User: The target is a DinB-like domain-containing protein from Chloroflexota.

Target sequence: MDFREILKLQLNEYKKEVERHLDGLTEQERRFMPSESSHHIDFALWHSIRAEDILLNYGSREEEQLWIRGGWSEKFGIPASDIGVGYTSEQVSNMPSTPIENLMAYYQAVRDETFEYINKVVSQKNWIKDARLMRYTINCRMSARAEFWHI

Starting minibinder sequence: MKTAEEVAAEAEAKIRAAGSERERTNVVADTYLYMVERRLDDPSSYSEDDISSVIKRVTELANEQ

The two are predicted to dock like this:
Amino acid sequence: MDFREILKLQLNEYKKEVERHLDGLTEQERRFMPSESSHHIDFALWHSIRAEDILLNYGSREEEQLWIRGGWSEKFGIPASDIGVGYTSEQVSNMPSTPIENLMAYYQAVRDETFEYINKVVSQKNWIKDARLMRYTINCRMSARAEFWHI
Amino acid sequence: MKTAEEVAAEAEAKIRAAGSERERTNVVADTYLYMVERRLDDPSSYSEDDISSVIKRVTELANEQ
């Protein structure tokens, strides 16, 4: 199994795990903050998707973020500049409510471009840098996952 | 290599000079990428707290414009 297939497998397994955790949850449950210093599920999802979008599109592809060119910032009602990095618990709590279908549509849209990029550009000169950036995104999600999913 | 304060100051200057929300959004994303790439190359370059503090500052400024 080559490096591209391993990376796609890891990304796919993470998304499947997200889907399993979401199954049967209400909006109220997704927005629950176990403590004042916690993040809720909708924030963790949005933040992780935003990071993948930036690292892939702005970083690796040198293209405008899907967040902007796909109109997602406007659909979510979240400022275009916001990534979620450095958010306080108050900012997390105040994240605009959105149907889970919108979060998952944005997630799928970003992931489709990630797989297209991996399939087409892994042989390019800078593939080591691109792989490291994508692994950084996975590592950040794993840390947030452990803290947030209560695993 | 730039200090976290130099990174923030340069990004803030670019945000103040920007002519559109799109340009300010791109400055924030570019600042985030710059710090993340340095941390991947050299973990002692910027801490996670450095990145969080800088991005919080520059995002707030971008939104005030």

Reply: Every structure and outcome here is a prediction, and none rests on a binding measurement.

User: What happens with valine in place of Leu33, in the binder's second helix? The leucine packs against the target's Ile54, Leu55 and Tyr58.

Reply: The calculation favors it, and this design becomes the baseline. Val33 sits against the target's Tyr58 and Gly59, while binder Tyr32 and Val36 take over contact with Leu55. Binder Asn26 gains a hydrogen bond to Tyr58, though Arg22 loses its packing against target Glu64. The shorter side chain probably lets its neighbors settle onto the target helix.

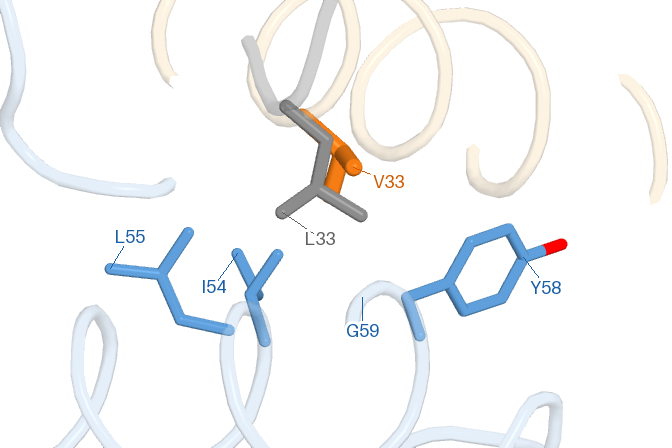
Valine in place of Leu33 near the target's Ile54, Leu55, Tyr58 and Gly59, with the old side chain gray, the new one orange and target residues blue. Throughout, dashed lines are the polar contacts of just the one model drawn; a bond that most other predictions lack is treated as absent in the text.

User: What about phenylalanine in place of Tyr32, with alanine in place of Glu48 and phenylalanine in place of Lys56 in the third helix? Tyr32 contacts the target's Ile54, Leu55, Ile83 and Val85. Glu48 grazes Tyr136, and Lys56 brushes Val85, Gly86, Thr88 and Gln91.

Reply: The predicted effect is strongly negative. No reliable binding arrangement emerges, so there are no new contacts to explain it, and no single substitution can be blamed.

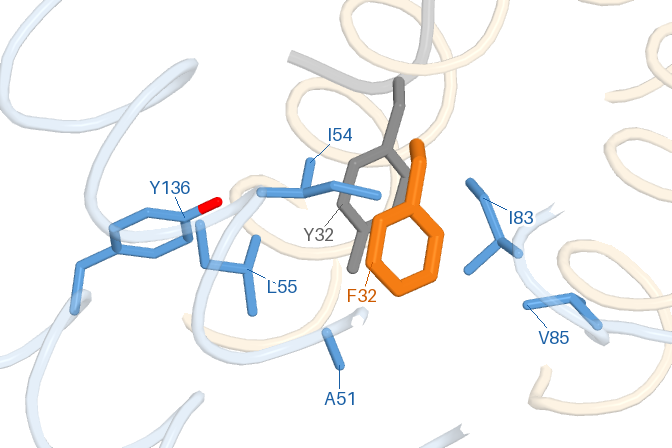
Phenylalanine in place of Tyr32, with target residues including Ile54, Leu55, Ile83 and Val85.

User: And tyrosine in place of Arg22, which forms a salt bridge with the target's Glu64?

Reply: Predicted binding is about the same, so the baseline stays. Tyr22 packs against Glu64 and hydrogen bonds to it, apparently making up for the lost charge pair.

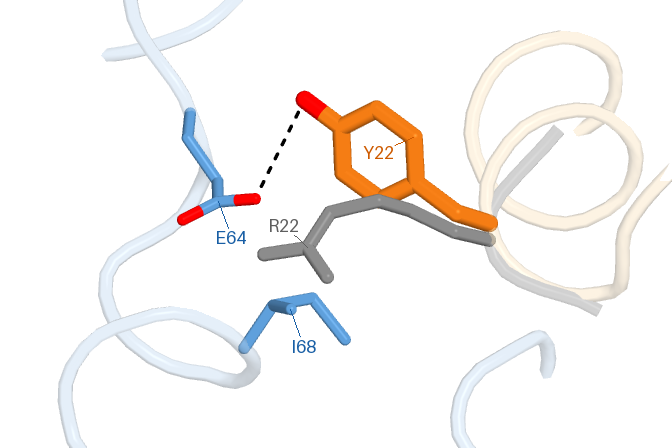
Tyrosine in place of Arg22, near the target's Glu64 and Ile68.

User: Suppose we combine phenylalanine in place of Tyr32, serine in place of Lys56 and arginine in place of the binder's Glu64. Tyr32 lies in its hydrophobic patch, Lys56 skims the target loop around Gly86, and Glu64 has no lasting contact.

Reply: This is heavily disfavored by the calculation, and the binder cannot be placed with confidence. Both designs that fare this way alter positions 32 and 56, but neither separates their effects.

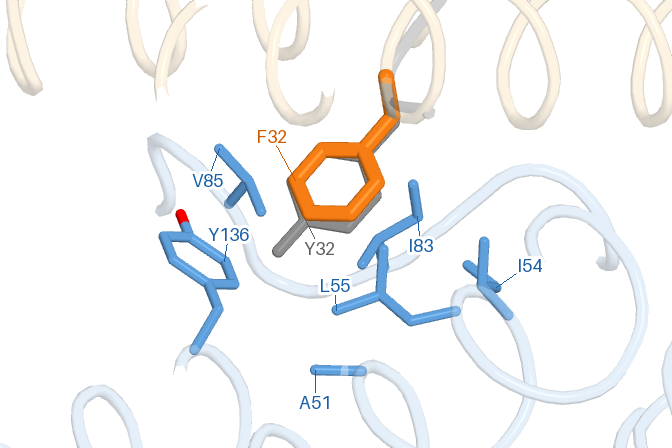
Phenylalanine in place of Tyr32, laid onto the earlier design's pose near the target's Ile54, Leu55, Ile83 and Val85.

User: How about methionine in place of Asn26, phenylalanine in place of Leu40 and aspartate in place of Ser52? Asn26 packs and hydrogen bonds with the target's Tyr58. Leu40 contacts Arg132, Leu133 and Tyr136, with a backbone hydrogen bond to Arg132. Ser52 grazes Val85 and Gly86.

Reply: Together they are predicted to diminish binding sharply, leaving no dependable model of the complex. A rigid ring at 40 might crowd the target helix, but either other substitution could be responsible.

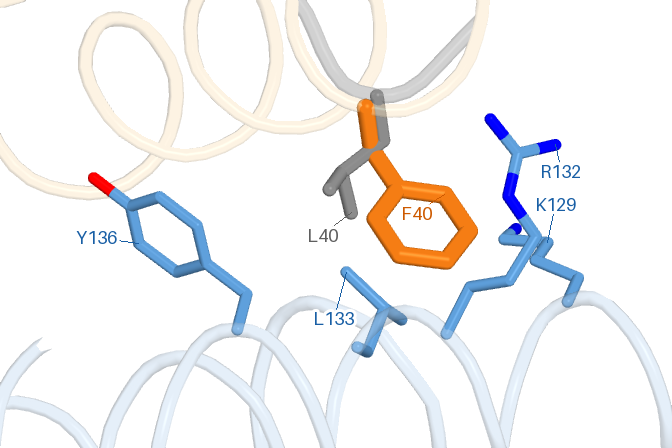
Phenylalanine in place of Leu40, laid onto the earlier design's pose near the target's Lys129, Arg132, Leu133 and Tyr136.

User: What does serine in place of Asn26 do alone, given the asparagine's hydrogen bond to target Tyr58?

Reply: The calculation is essentially indifferent, and Asn26 stays. Serine keeps both the packing and the hydrogen bond, so a small hydroxyl seems able to stand in for the amide.

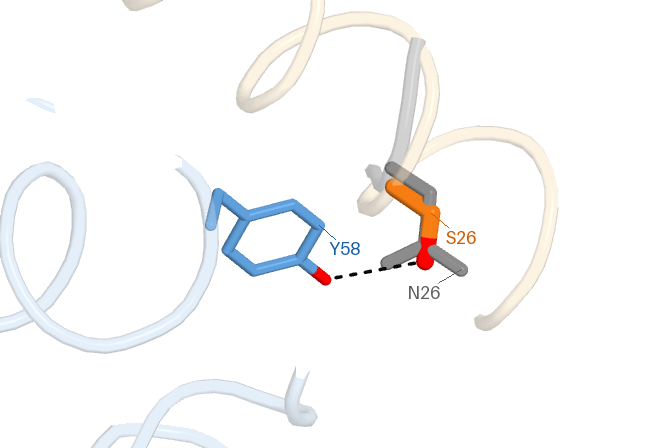
Serine in place of Asn26, beside the target's Tyr58.

User: Consider valine in place of Arg39, valine in place of Leu40 and arginine in place of Lys56. Arg39 has no steady partner, Leu40 rests on the target's Arg132, Leu133 and Tyr136, and Lys56 only brushes the Gly86 loop.

Reply: This design is predicted to boost binding, and all three substitutions enter the baseline. Val39 grazes Tyr136, and Val40 keeps the leucine's packing partners without the backbone hydrogen bond. Arg56 lies against Gly86 and hydrogen bonds to its backbone. A guanidinium group suits an exposed loop backbone and may help anchor the third helix, though the credit cannot be divided.

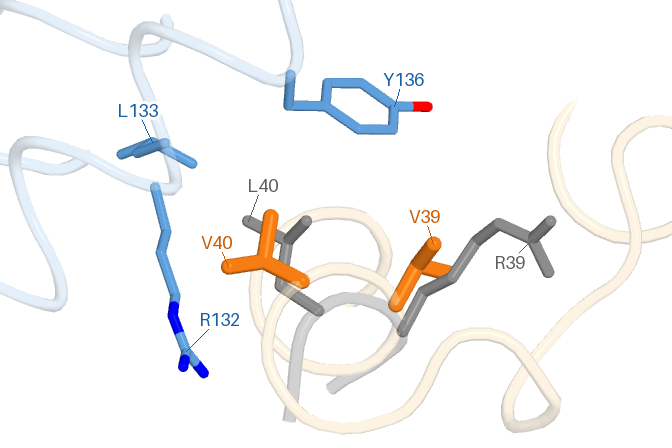
Valines in place of Leu40 and Arg39, near the target's Arg132, Leu133 and Tyr136.

User: What about glycine in place of Asp30, which packs against the target's Tyr58?

Reply: The predicted effect is positive, and Gly30 joins the baseline. It hardly touches Tyr58 and usually destabilizes helices, so the gain probably comes from removing the aspartate. A carboxylate may be poorly suited beside an aromatic ring and the target's acidic Glu62.

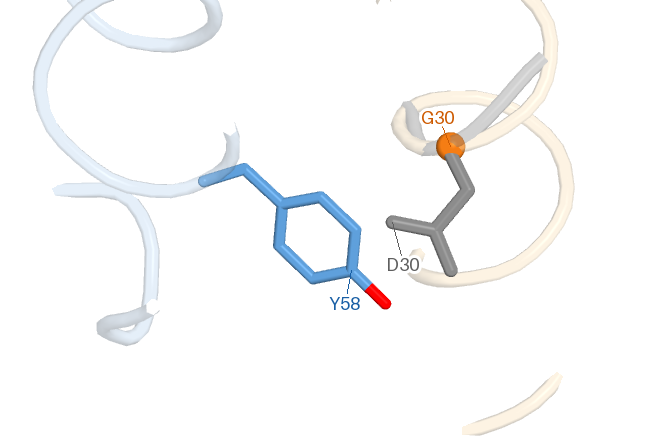
Glycine in place of Asp30, beside the target's Tyr58.

User: Take aspartate in place of Glu21, arginine in place of Gly30 and valine in place of Tyr32. Glu21 grazes the target's Ala80 and Gly30 grazes Tyr58, while Tyr32 now contacts Ala51, Ile54, Leu55, Ile83 and Val85.

Reply: The net predicted effect is neutral, and the baseline holds. Asp21 has no steady contact, and Val32 reaches only Ile54 and Ile83. Arg30 packs on Tyr58 and forms a salt bridge with Glu62. Nearby contacts also shift, with binder Ala29 and Val33 meeting Ile54 and Val28 leaving Ile83. The new charge pair may offset the thinner hydrophobic packing.

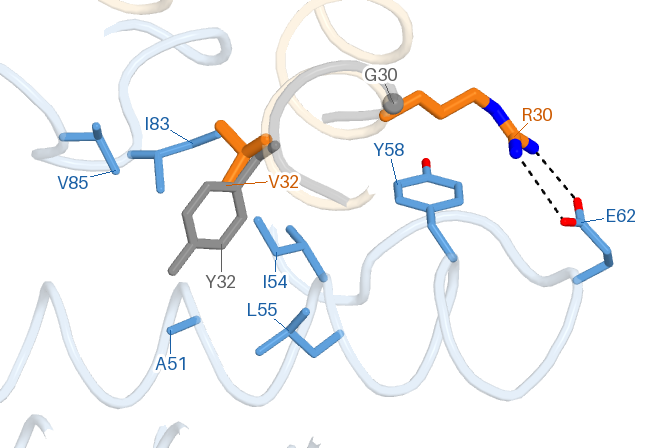
Valine in place of Tyr32 and arginine in place of Gly30, with target residues including Ile54, Tyr58, Glu62 and Ile83.

User: And aspartate in place of Thr25? The threonine packs against the target's Ile68, Ala80 and Ser81, and hydrogen bonds to Ser81.

Reply: The calculation disfavors it, so Thr25 stays. Asp25 hydrogen bonds to Ser81 and also to its backbone, and still touches Ile68 and Ala80, but loses the packing on Ser81. Putting a charge against those nonpolar side chains likely costs more than the extra bond returns.

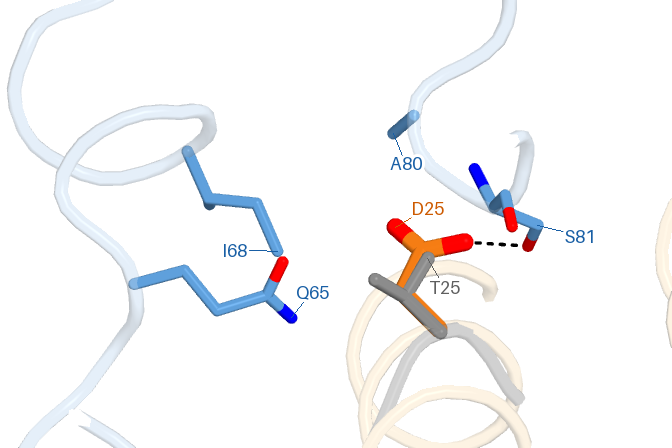
Aspartate in place of Thr25, near the target's Gln65, Ile68, Ala80 and Ser81.

User: What happens with serine in place of Ala29, which rests on the target's Tyr58?

Reply: Predicted binding hardly moves, and the alanine remains. Ser29 trades that packing for a hydrogen bond to Gln65, and binder Glu37 picks up contact with Lys129. The exchange looks roughly even.

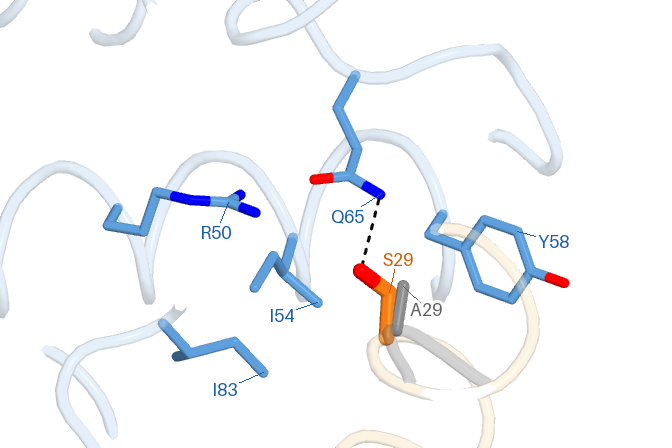
Serine in place of Ala29, with target residues including Ile54, Tyr58 and Gln65.

User: How about phenylalanine in place of Tyr32, glutamine in place of Glu37 and arginine in place of Ser52? Tyr32 fills the patch between the target's Leu55 and Val85, Glu37 contacts Leu133, and Ser52 grazes Val85 and Gly86.

Reply: The design is neither favored nor disfavored, so none is kept. Phe32 holds the patch except for Ala51 and adds Trp149 and Ile151. Gln37 stays on Leu133, Arg52 meets Gly86 and Ile151, and binder Glu48 reaches His150 and Ile151. Phenylalanine is therefore tolerated here, which suggests the earlier losses involving it depended on the accompanying substitutions.

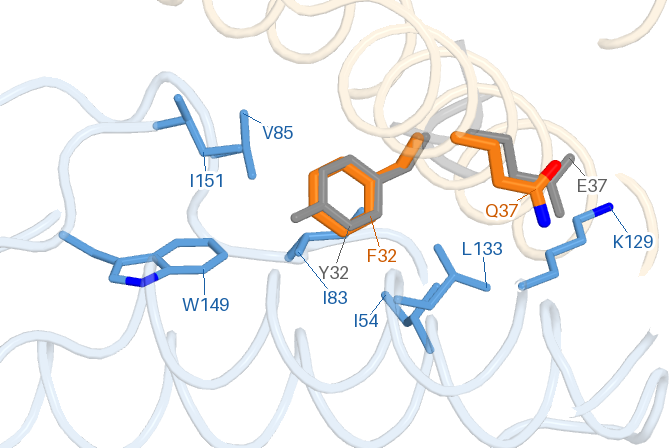
Phenylalanine in place of Tyr32 and glutamine in place of Glu37, with target residues including Ile54, Val85, Leu133, Trp149 and Ile151.

User: What about alanine in place of Asn26, which in this baseline only packs against target Tyr58?

Reply: There is no clear predicted change, and the baseline stands. Ala26 scarcely reaches Tyr58, and binder Tyr32 loses contact with Ile54. The asparagine appears to contribute little.

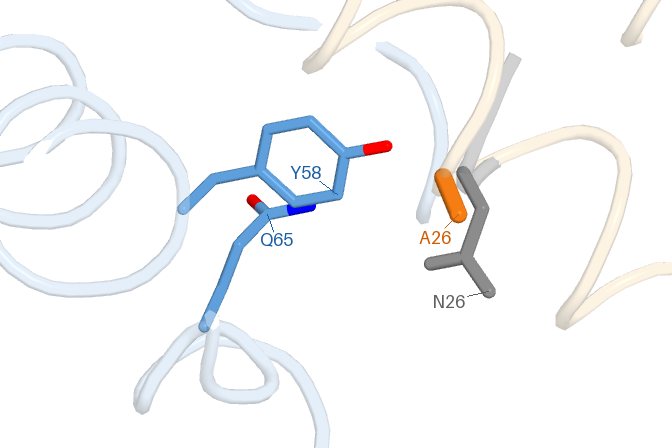
Alanine in place of Asn26, near the target's Tyr58 and Gln65.

User: And aspartate in place of Glu48, which now lies against the target's Arg141?

Reply: The calculation puts it level with the baseline, which keeps Glu48. The shorter aspartate has no steady target contact, so touching Arg141 probably matters little.

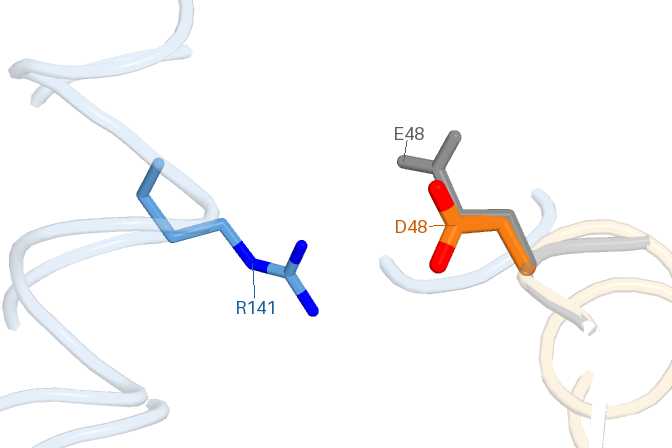
Aspartate in place of Glu48, near the target's Arg141.

User: Suppose we use arginine in place of Asn26, leucine in place of Ala29 and tyrosine in place of Arg56. The first two original residues rest on the target's Tyr58, and Arg56 hydrogen bonds to the Gly86 backbone.

Reply: The calculation strongly disfavors this, and the baseline is unchanged. Arg26 makes a backbone hydrogen bond with Tyr58, and Leu29 contacts Ile54, Tyr58, Gln65 and Ile83. Tyr56 touches Gly86 without the hydrogen bond. Binder Asn63 gains a bond to Ser81, but Thr25 loses its own along with its Ile68 contact, and Val28 leaves Ile83. The bulky leucine may wedge the helix away, although nothing isolates it from the other substitutions.

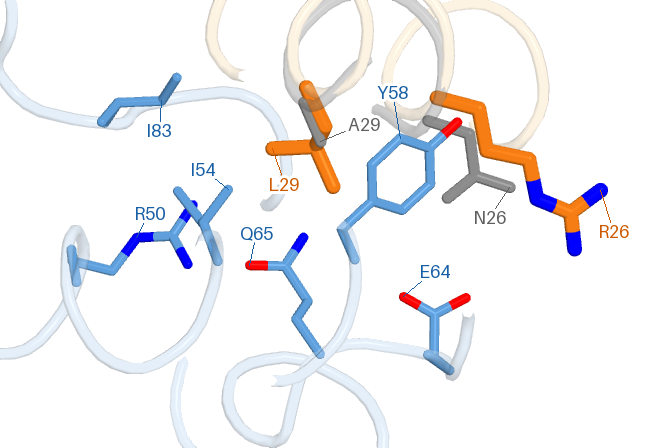
Leucine in place of Ala29 and arginine in place of Asn26, with target residues including Ile54, Tyr58, Gln65 and Ile83.

User: What about asparagine in place of Glu21, alanine in place of Val39 and proline in place of Ser52? The originals lightly touch the target's Ala80, Tyr136, and Val85 and Gly86, respectively.

Reply: Predicted binding is much the same, and none carries forward. Asn21 and Pro52 keep those faint contacts, while Ala39 has no steady one. These positions seem peripheral, though proline is generally risky within a helix.

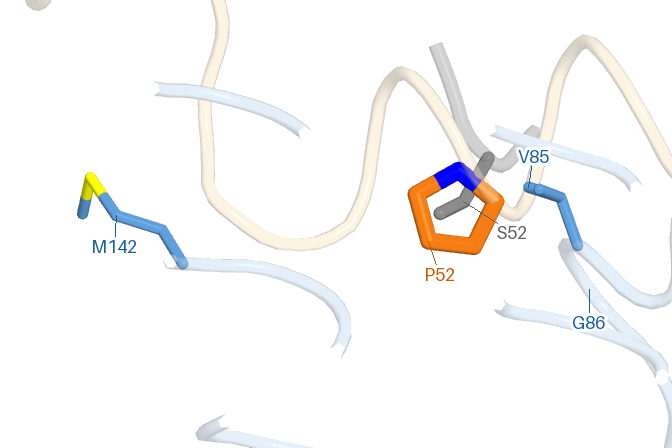
Proline in place of Ser52, near the target's Val85, Gly86 and Met142.

User: How does tryptophan in place of Asn26 fare, where the asparagine meets target Tyr58?

Reply: Its predicted effect is negligible, so Asn26 remains. Trp26 packs against the target's Tyr58 and Glu63. Binder Glu21 and Arg22 gain packing on target Ala80 and Glu64, while Tyr32 loses Leu55. With alanine, serine and tryptophan all tolerated, this position probably has room to spare.

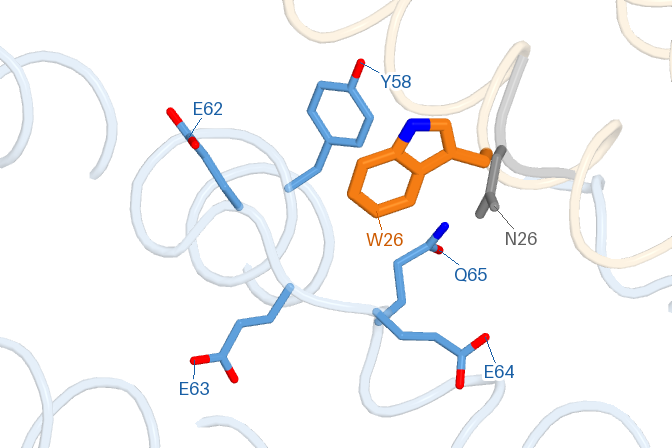
Tryptophan in place of Asn26, with target residues including Tyr58 and Glu63.

User: And valine in place of Ala62, in the third helix, which grazes the target's Ser81?

Reply: The calculation shows no real preference, and Ala62 stays. Val62 packs against Ser81 and binder Glu37 meets Lys129, but binder Thr25 and Thr59 lose their hold on Ser81, including Thr25's hydrogen bond. The valine seems to swap one set of contacts for another.

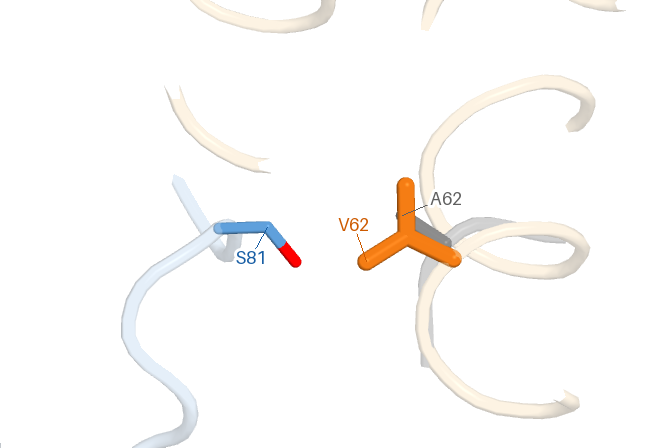
Valine in place of Ala62, beside the target's Ser81.

User: Which design comes out best overall, and what does this target want?

Reply: The best carries glycine in place of Asp30, valines in place of Leu33, Arg39 and Leu40, and arginine in place of Lys56. The calculation strongly favors it over the start and models its interface with confidence.

Final sequence: MKTAEEVAAEAEAKIRAAGSERERTNVVAGTYVYMVERVVDDPSSYSEDDISSVIRRVTELANEQ

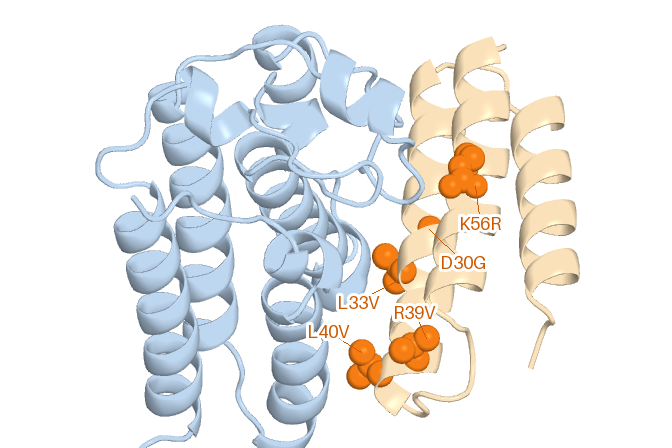
The final complex, with the target pale blue, the binder pale orange and side chains that differ from the start as orange spheres.

The predictions favor a compact hydrophobic face on the binder's second helix. Tyr32 covers the target's Ala51, Ile54, Leu55, Ile83 and Val85, with phenylalanine tolerated in one combination. Valine is preferred to leucine at 33, against Tyr58 and Gly59, while Val36 and Val40 extend the face toward Tyr136 and Leu133. Small residues suit 29, and glycine is favored over aspartate at 30.

Polar contacts surround this face. Binder Thr25 and Arg56 hydrogen bond to the target's Ser81 and Gly86, and Asn63 to Asp82. Binder Arg22 and Asp41 pair with target Glu64 and Arg132, though tyrosine serves about as well at 22.

The predictions argue against aspartate at 25 or 30. Bulk at 29 or 40 and replacing the basic residue at 56 also warrant caution, although those losses appear only in combined substitutions. Extra contacts at tolerant positions such as 26 and 62 bring no predicted gain.